# Nanobody replacements against a LuxR C-terminal-related regulator

The target was a LuxR C-terminal-related transcriptional regulator from Solirubrobacterales.

Target sequence: MLPVRLAAARKAARLDRATPNHDELSERELTVLRHLRGGLSEREIAAELYLSFNTVHSHVKSIYRKLGVSSRAAAVERARDFT

Starting nanobody, numbered sequentially along the chain: QVQLVESGGGLVQAGGSLRLSCAASGFTSSNYAMAWYRQAPGKEREWVAAIGIRSGSTRYADSVKGRFTISRDNAKNTVYLQMNSLKPEDTAVYYCNVLELLSSGRLRAYWGQGTQVTVSA

The predicted pose of the binder on its target:
Amino acid sequence: MLPVRLAAARKAARLDRATPNHDELSERELTVLRHLRGGLSEREIAAELYLSFNTVHSHVKSIYRKLGVSSRAAAVERARDFT
Amino acid sequence: QVQLVESGGGLVQAGGSLRLSCAASGFTSSNYAMAWYRQAPGKEREWVAAIGIRSGSTRYADSVKGRFTISRDNAKNTVYLQMNSLKPEDTAVYYCNVLELLSSGRLRAYWGQGTQVTVSA
Repeated sequence: MLPVRLAAARKAARLDRATPNHDELSERELTVLRHLRGGLSEREIAAELYLSFNTVHSHVKSIYRKLGVSSRAAAVERARDFT
Repeated sequence: QVQLVESGGGLVQAGGSLRLSCAASGFTSSNYAMAWYRQAPGKEREWVAAIGIRSGSTRYADSVKGRFTISRDNAKNTVYLQMNSLKPEDTAVYYCNVLELLSSGRLRAYWGQGTQVTVSA
């Protein structure tokens, strides 16, 4: 049952592949990104946003992937006009 | 549909120069910032240079400062990367990247298909 459902979903996603040529940051990822500009550690950001450290760290990794960067400094510089 | 088309790559001897172009189309506003990335064989993609949307302010990775210059022609929706004093270490596929702020407030990142730059010793 599940393999057929997954195959159909992947087929639909492949038809939509001609449309999406982008990544998009979620509202939560944008919120975390804005906090990365400050001097707060990820643990301090987690406290500020009422999130676990692991949740903030996961958002940070997702932000880095979507922005094509591997450091906080690079993420902040790349998104400077939008934070 | 947004499209990014890179051009200007090729083979050049060390010490030489190349100019890359990235033509952007399909955007609904001018609220976007443009950048160049590169990926060498067996390495992760890395940020190289960026140019802002309003101030035209430029930023560079340390490895290319003083050698590369990013510029933008807003009338043509085109960004350029002038690469001087090229080194074999600059050999990579160079990707154009755009960040667009949508009216919803969400941020989208778009990628081109890349152009090969090969710098021979």

All structures and binding effects described here were computed, and none was measured.

## CDR1 and CDR3 around the target's R78 and F82

The first mutant, L99I + Y110Q, came out far behind the starting nanobody in the prediction. In CDR3, L99 had nestled among the target's L67, R78, A79 and F82, while Y110 lay against its H22. The mutant could not be placed reliably, so either replacement could have been responsible.

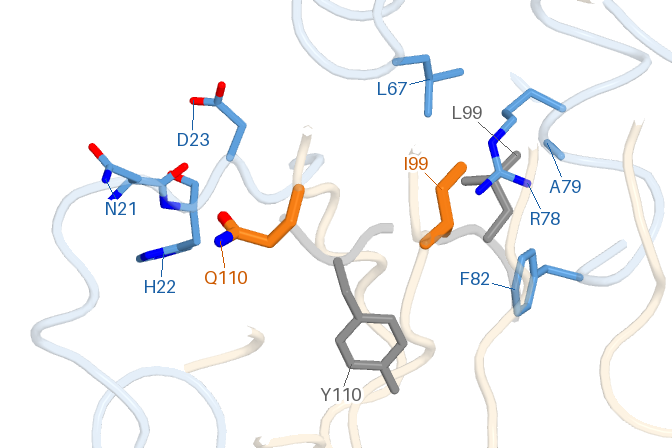
L99I + Y110Q near target H22, L67, R78, A79 and F82, with old side chains gray, new ones orange and target residues blue. Only one of the repeated predictions is pictured each time, with dashes for its possible hydrogen bonds; a bond that most other predictions lack is treated as absent in the text.

With A33R + L102I, predicted affinity fell sharply, again without a reliable pose. A33 in CDR1 had touched the target's F82 and hydrogen-bonded through its backbone to R78, whereas L102 in CDR3 only grazed E24. A long, positive side chain beside R78 seemed the likelier problem.

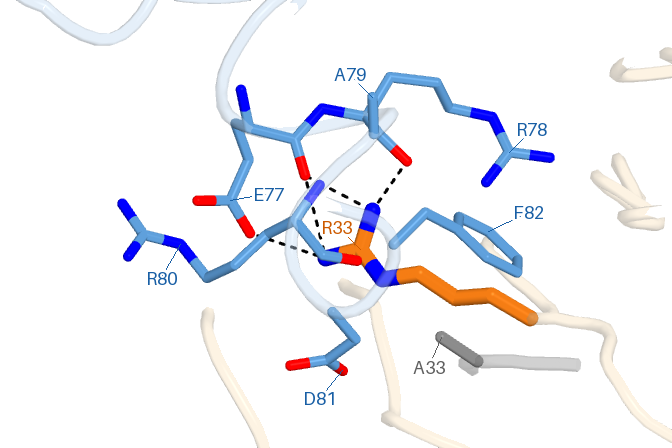
A33R beside target residues E77 to F82.

A33T + R108K left the prediction essentially level. T33 hydrogen-bonded to the target's R78 and touched D81 and F82. In CDR3, K108 stayed against the target's H22 but lost the arginine's salt bridge to E24. Neither replacement was kept.

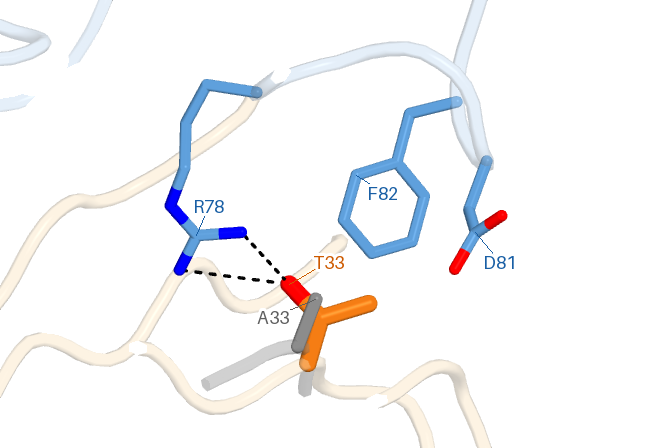
A33T with target R78, D81 and F82.

## CDR3 along the target's D23 to E27

R106S + A109V was a better predicted binder and became the best design so far. S106 exchanged a salt bridge with the target's E24 for a hydrogen bond. V109 preserved the backbone pairing with the target's D23 and added packing against it. Valine favors extended backbones, which may have helped, but the two effects were not separated.

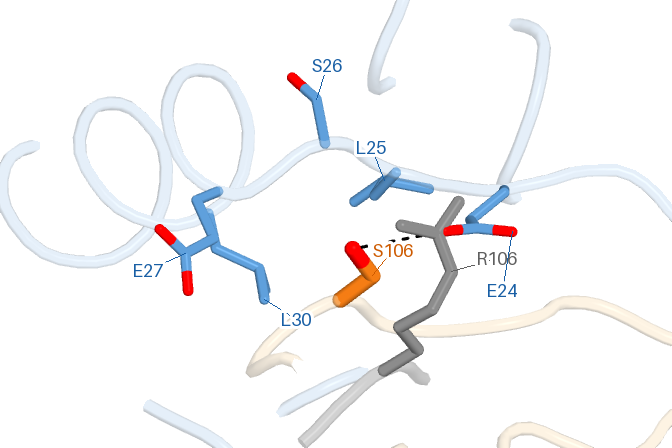
R106S beside target E24, L25, S26, E27 and L30.

G105R made no clear difference to predicted affinity and was dropped. The glycine had only brushed the target's E27 and L30, and arginine formed a salt bridge with E27. Shedding water to pair charges can cost about as much as it returns.

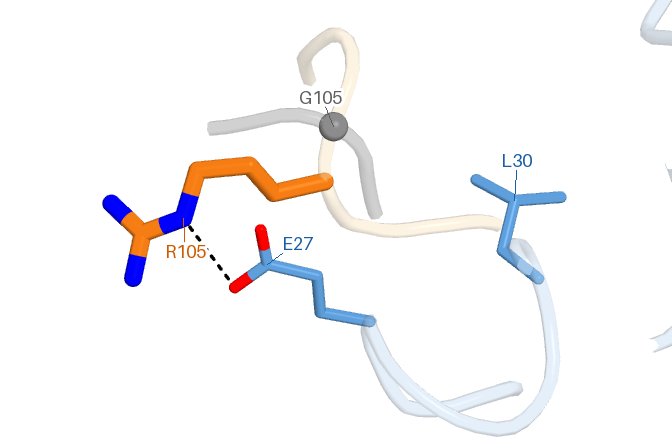
G105R with target E27 and L30.

## The target's C-terminal region

Predicted affinity fell steeply with R59E + L99F. Reversing the charge in CDR2 replaced a salt bridge to the target's E77 with likely repulsion, although E59 paired with R80. F99 lost contact with the target's A79, and backbone hydrogen bonds from the binder's A33 and I53 disappeared. The larger ring may have displaced its neighbors, though the charge reversal could also have mattered.

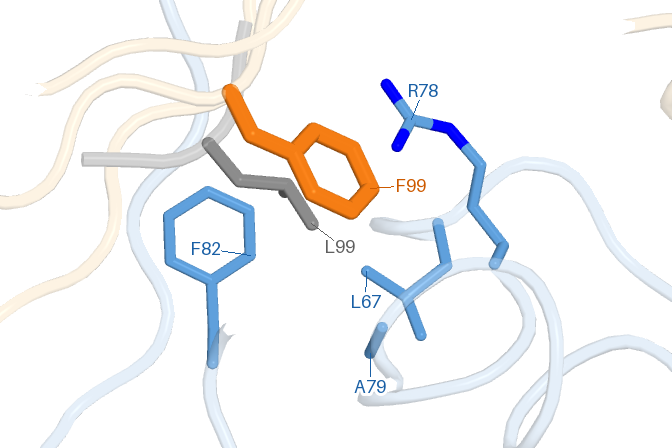
L99F among target L67, R78, A79 and F82.

L99H + R108Y was a much poorer predicted binder, with no trustworthy pose. It put a polar ring in the leucine's largely hydrophobic pocket and removed the charge that had paired with the target's E24. Their separate costs were unknown.

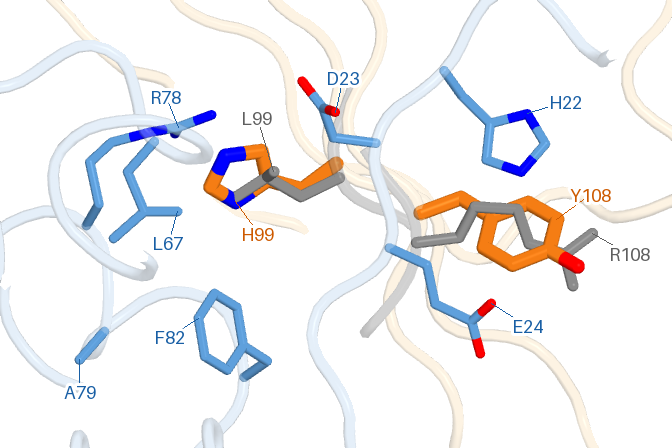
R108Y + L99H near target H22, E24, L67, R78, A79 and F82.

A33S + L101K came out ahead in the prediction and was carried forward as the best design so far. S33 retained the backbone hydrogen bond to the target's R78 and added one from its hydroxyl. K101 in CDR3 still lay against the target's F82, though near the like-charged R34, and the binder's I53 lost its contacts. The small hydroxyl was a plausible source of the gain, but it was not tested alone.

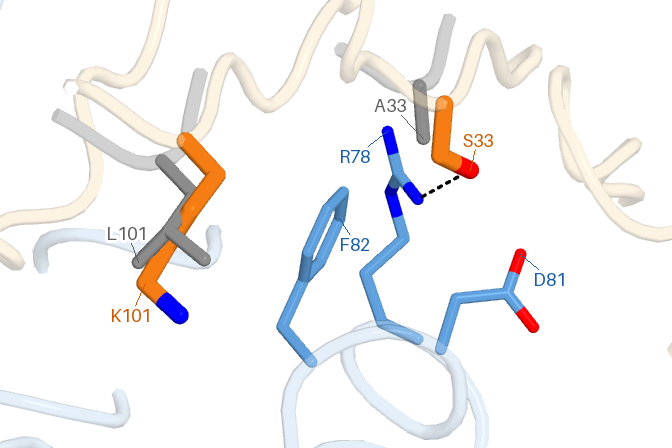
A33S + L101K with target R78, D81 and F82.

On its own, L99V lowered predicted affinity. Valine still touched the target's R78 and F82 but no longer reached L67 or A79, and the framework's Y37 also lost its packing on L67. The shorter side chain apparently left the pocket underfilled.

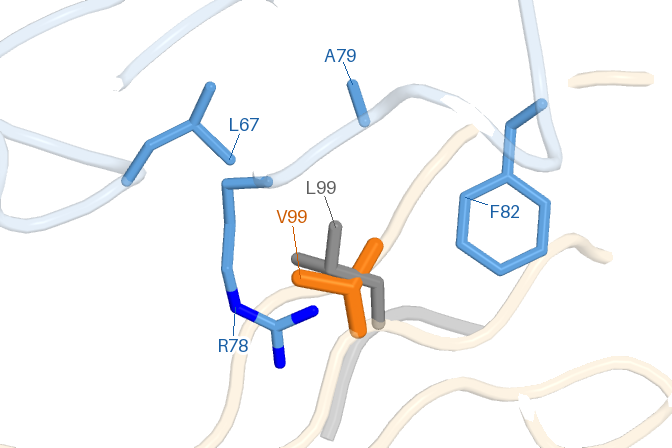
L99V among target L67, R78, A79 and F82.

## The CDR3 strand and the CDR1 and CDR2 contacts

G105L was about as good a predicted binder as the best design so far and was not kept. Leucine rested on the target's E27, and S104 gained a backbone hydrogen bond to the target's R34, as it had with G105R. Filling this space seemed to offer little, with or without charge.

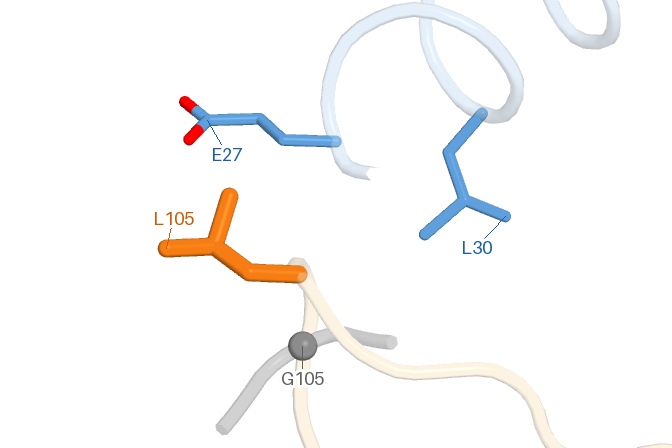
G105L with target E27 and L30.

S33N + V109Y fell far behind in the prediction. Y109 kept its backbone pairing and spread across the target's D23, E24, L25 and K66. However, N33 lost the backbone hydrogen bond to the target's R78, and S106 lost its bond to E24. Either larger side chain may have shifted the fit.

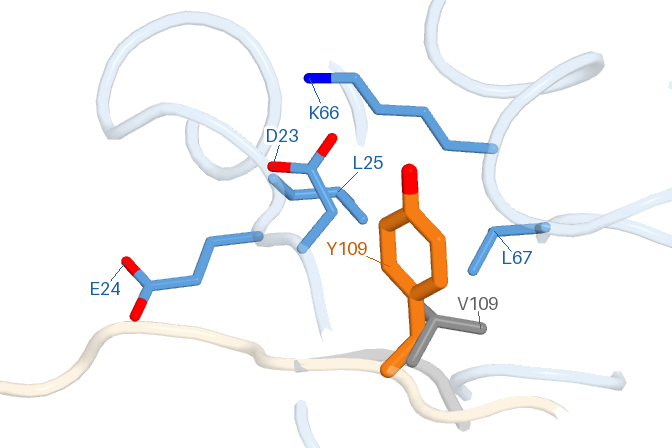
V109Y against target D23, E24, L25, K66 and L67.

R54N + V109K gave a poorer predicted binder. Position 54 in CDR2 made no lasting contact in either form. K109 gained a salt bridge to the target's D23 and a hydrogen bond to the K66 backbone, but lost the backbone pairing with D23. R108 and Y110 also stopped packing on the target's H22, suggesting a disturbed strand.

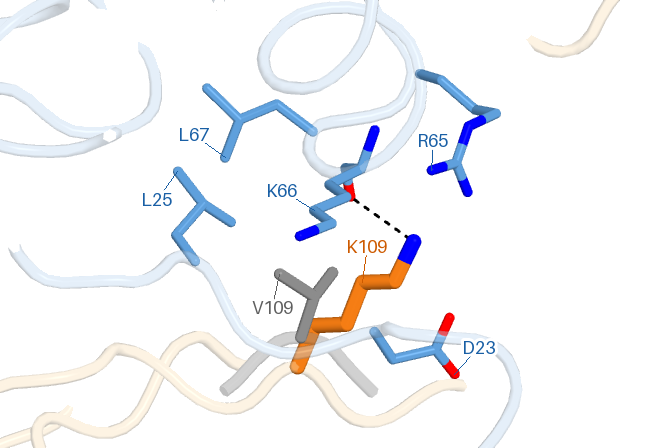
V109K near target D23, L25, R65, K66 and L67.

For S33R + N97H, predicted affinity dropped heavily and no dependable pose emerged. S33 and the CDR3 residue N97 had both hydrogen-bonded to the target's R78. Larger side chains probably crowded that arginine, with R33 adding a like charge.

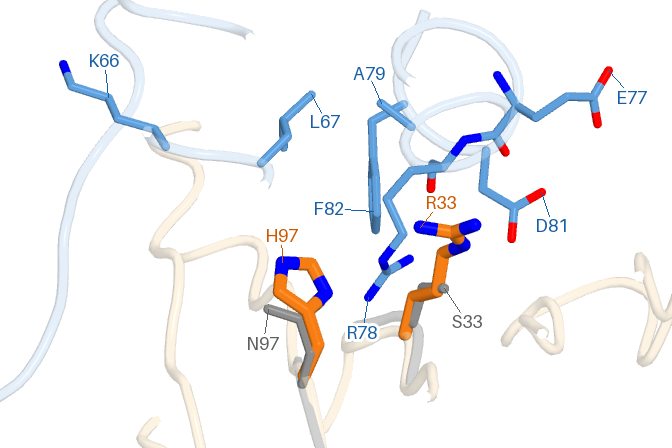
S33R + N97H laid onto the earlier design's pose, near target L67, R78, D81 and F82.

The prediction hardly moved with S57G, which was set aside. This CDR2 serine had only skimmed the target's D81, so glycine had little contact to lose.

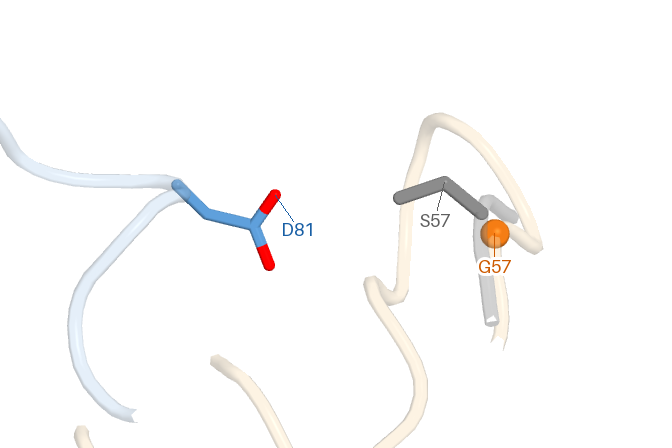
S57G near target D81.

Predicted affinity rose with R108A, making it the best design so far. Alanine still touched the target's H22 but gave up the arginine's hydrogen bond to H22 and salt bridge to E24. The contacts did not explain the gain, although a long, flexible side chain can be costly to immobilize.

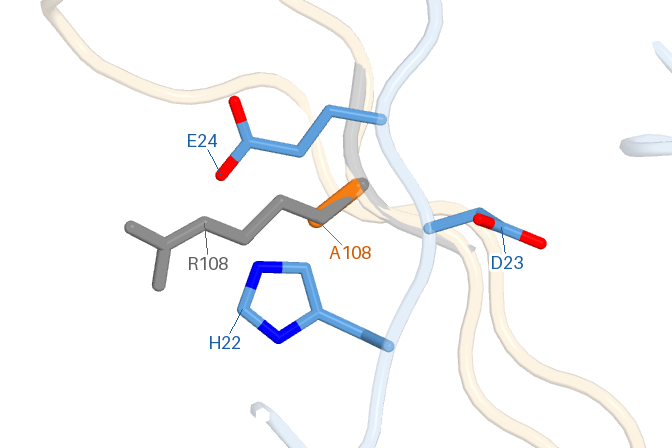
R108A beside target H22, D23 and E24.

## The hydrophobic contacts of CDR3

S57G + L107F came out far behind in the prediction. G57 again made no lasting contact. F107 kept the leucine's backbone pairing with the target's L25 and its packing on L25, L30 and F82, but L99 lost contact with R78. Since S57G had been neutral earlier, the bulkier ring was the likely cause.

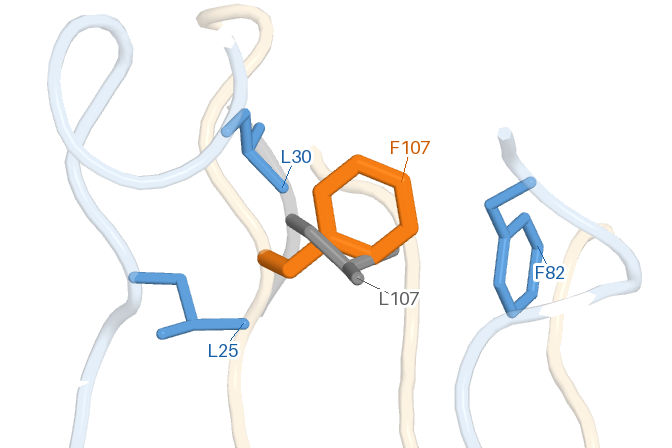
L107F among target L25, L30 and F82.

With L99Q + G105L, predicted affinity fell a long way. L105 again lay on the target's E27, while Q99 lost the leucine's contacts with L67 and A79. G105L had previously made no difference, which pointed to a polar amide fitting poorly in the pocket.

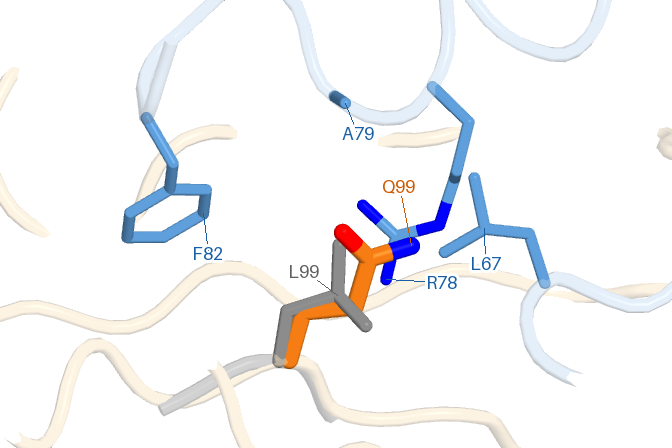
L99Q among target L67, R78, A79 and F82.

V98I left predicted affinity about where it was and was not adopted. Both versions of this CDR3 residue made only glancing contact with the target's R78, so the extra carbon had little to act on.

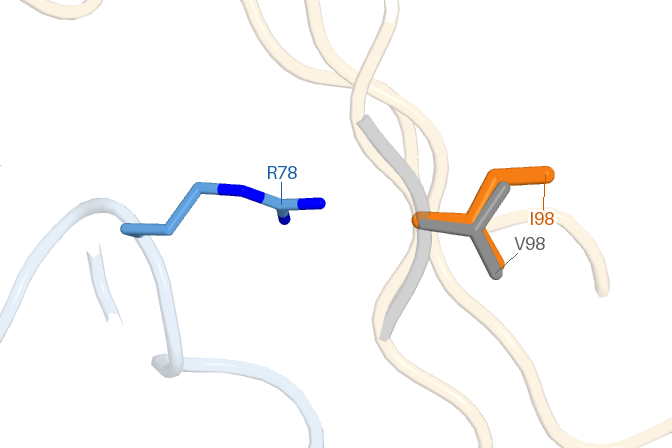
V98I near target R78.

## The complete interface

The best design overall carried A33S + L101K + R106S + R108A + A109V. It was a far better predicted binder than the starting nanobody, and its interface was modelled with confidence.

Final sequence: QVQLVESGGGLVQAGGSLRLSCAASGFTSSNYSMAWYRQAPGKEREWVAAIGIRSGSTRYADSVKGRFTISRDNAKNTVYLQMNSLKPEDTAVYYCNVLEKLSSGSLAVYWGQGTQVTVSA

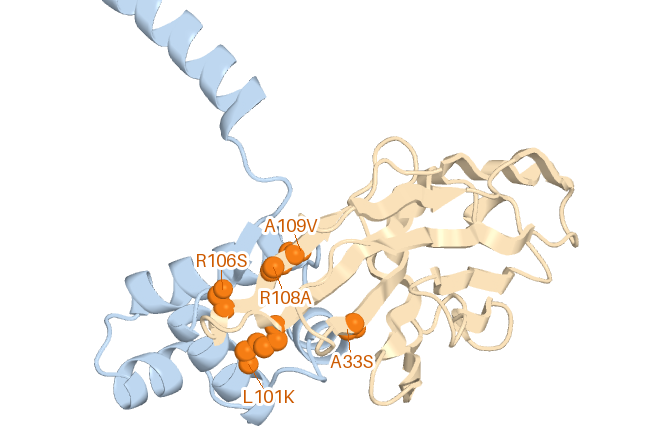
The final complex, with the target pale blue, the binder pale orange and side chains that differ from the start as orange spheres.

## What the predictions favor

The predictions favor leucine at binder position 99, between the target's L67, R78, A79 and F82. Every mutant that changed it fell behind, although only valine was tested alone. Leucine also appears preferable to phenylalanine at 107, against the target's L25, L30 and F82.

Around the target's R78, they favor a small residue at 33, with serine in the best design, and retaining N97. Mutants with arginine or asparagine at 33 fared badly, always alongside another replacement. The framework's Y37 also packs here but was never varied. R59 near the target's E77 and R80 seems worth keeping, and lysine is accepted at 101 against F82.

Along the target's D23 to L25, they favor intact backbone pairing from binder positions 107 and 109, with compact side chains nearby: serine at 106, alanine at 108 and valine rather than tyrosine or lysine at 109. Positions 57, 98 and 105 were indifferent to the replacements tried. Despite the acidity of this stretch, adding salt bridges brought no predicted benefit, so the models favor close fit over extra charge or bulk.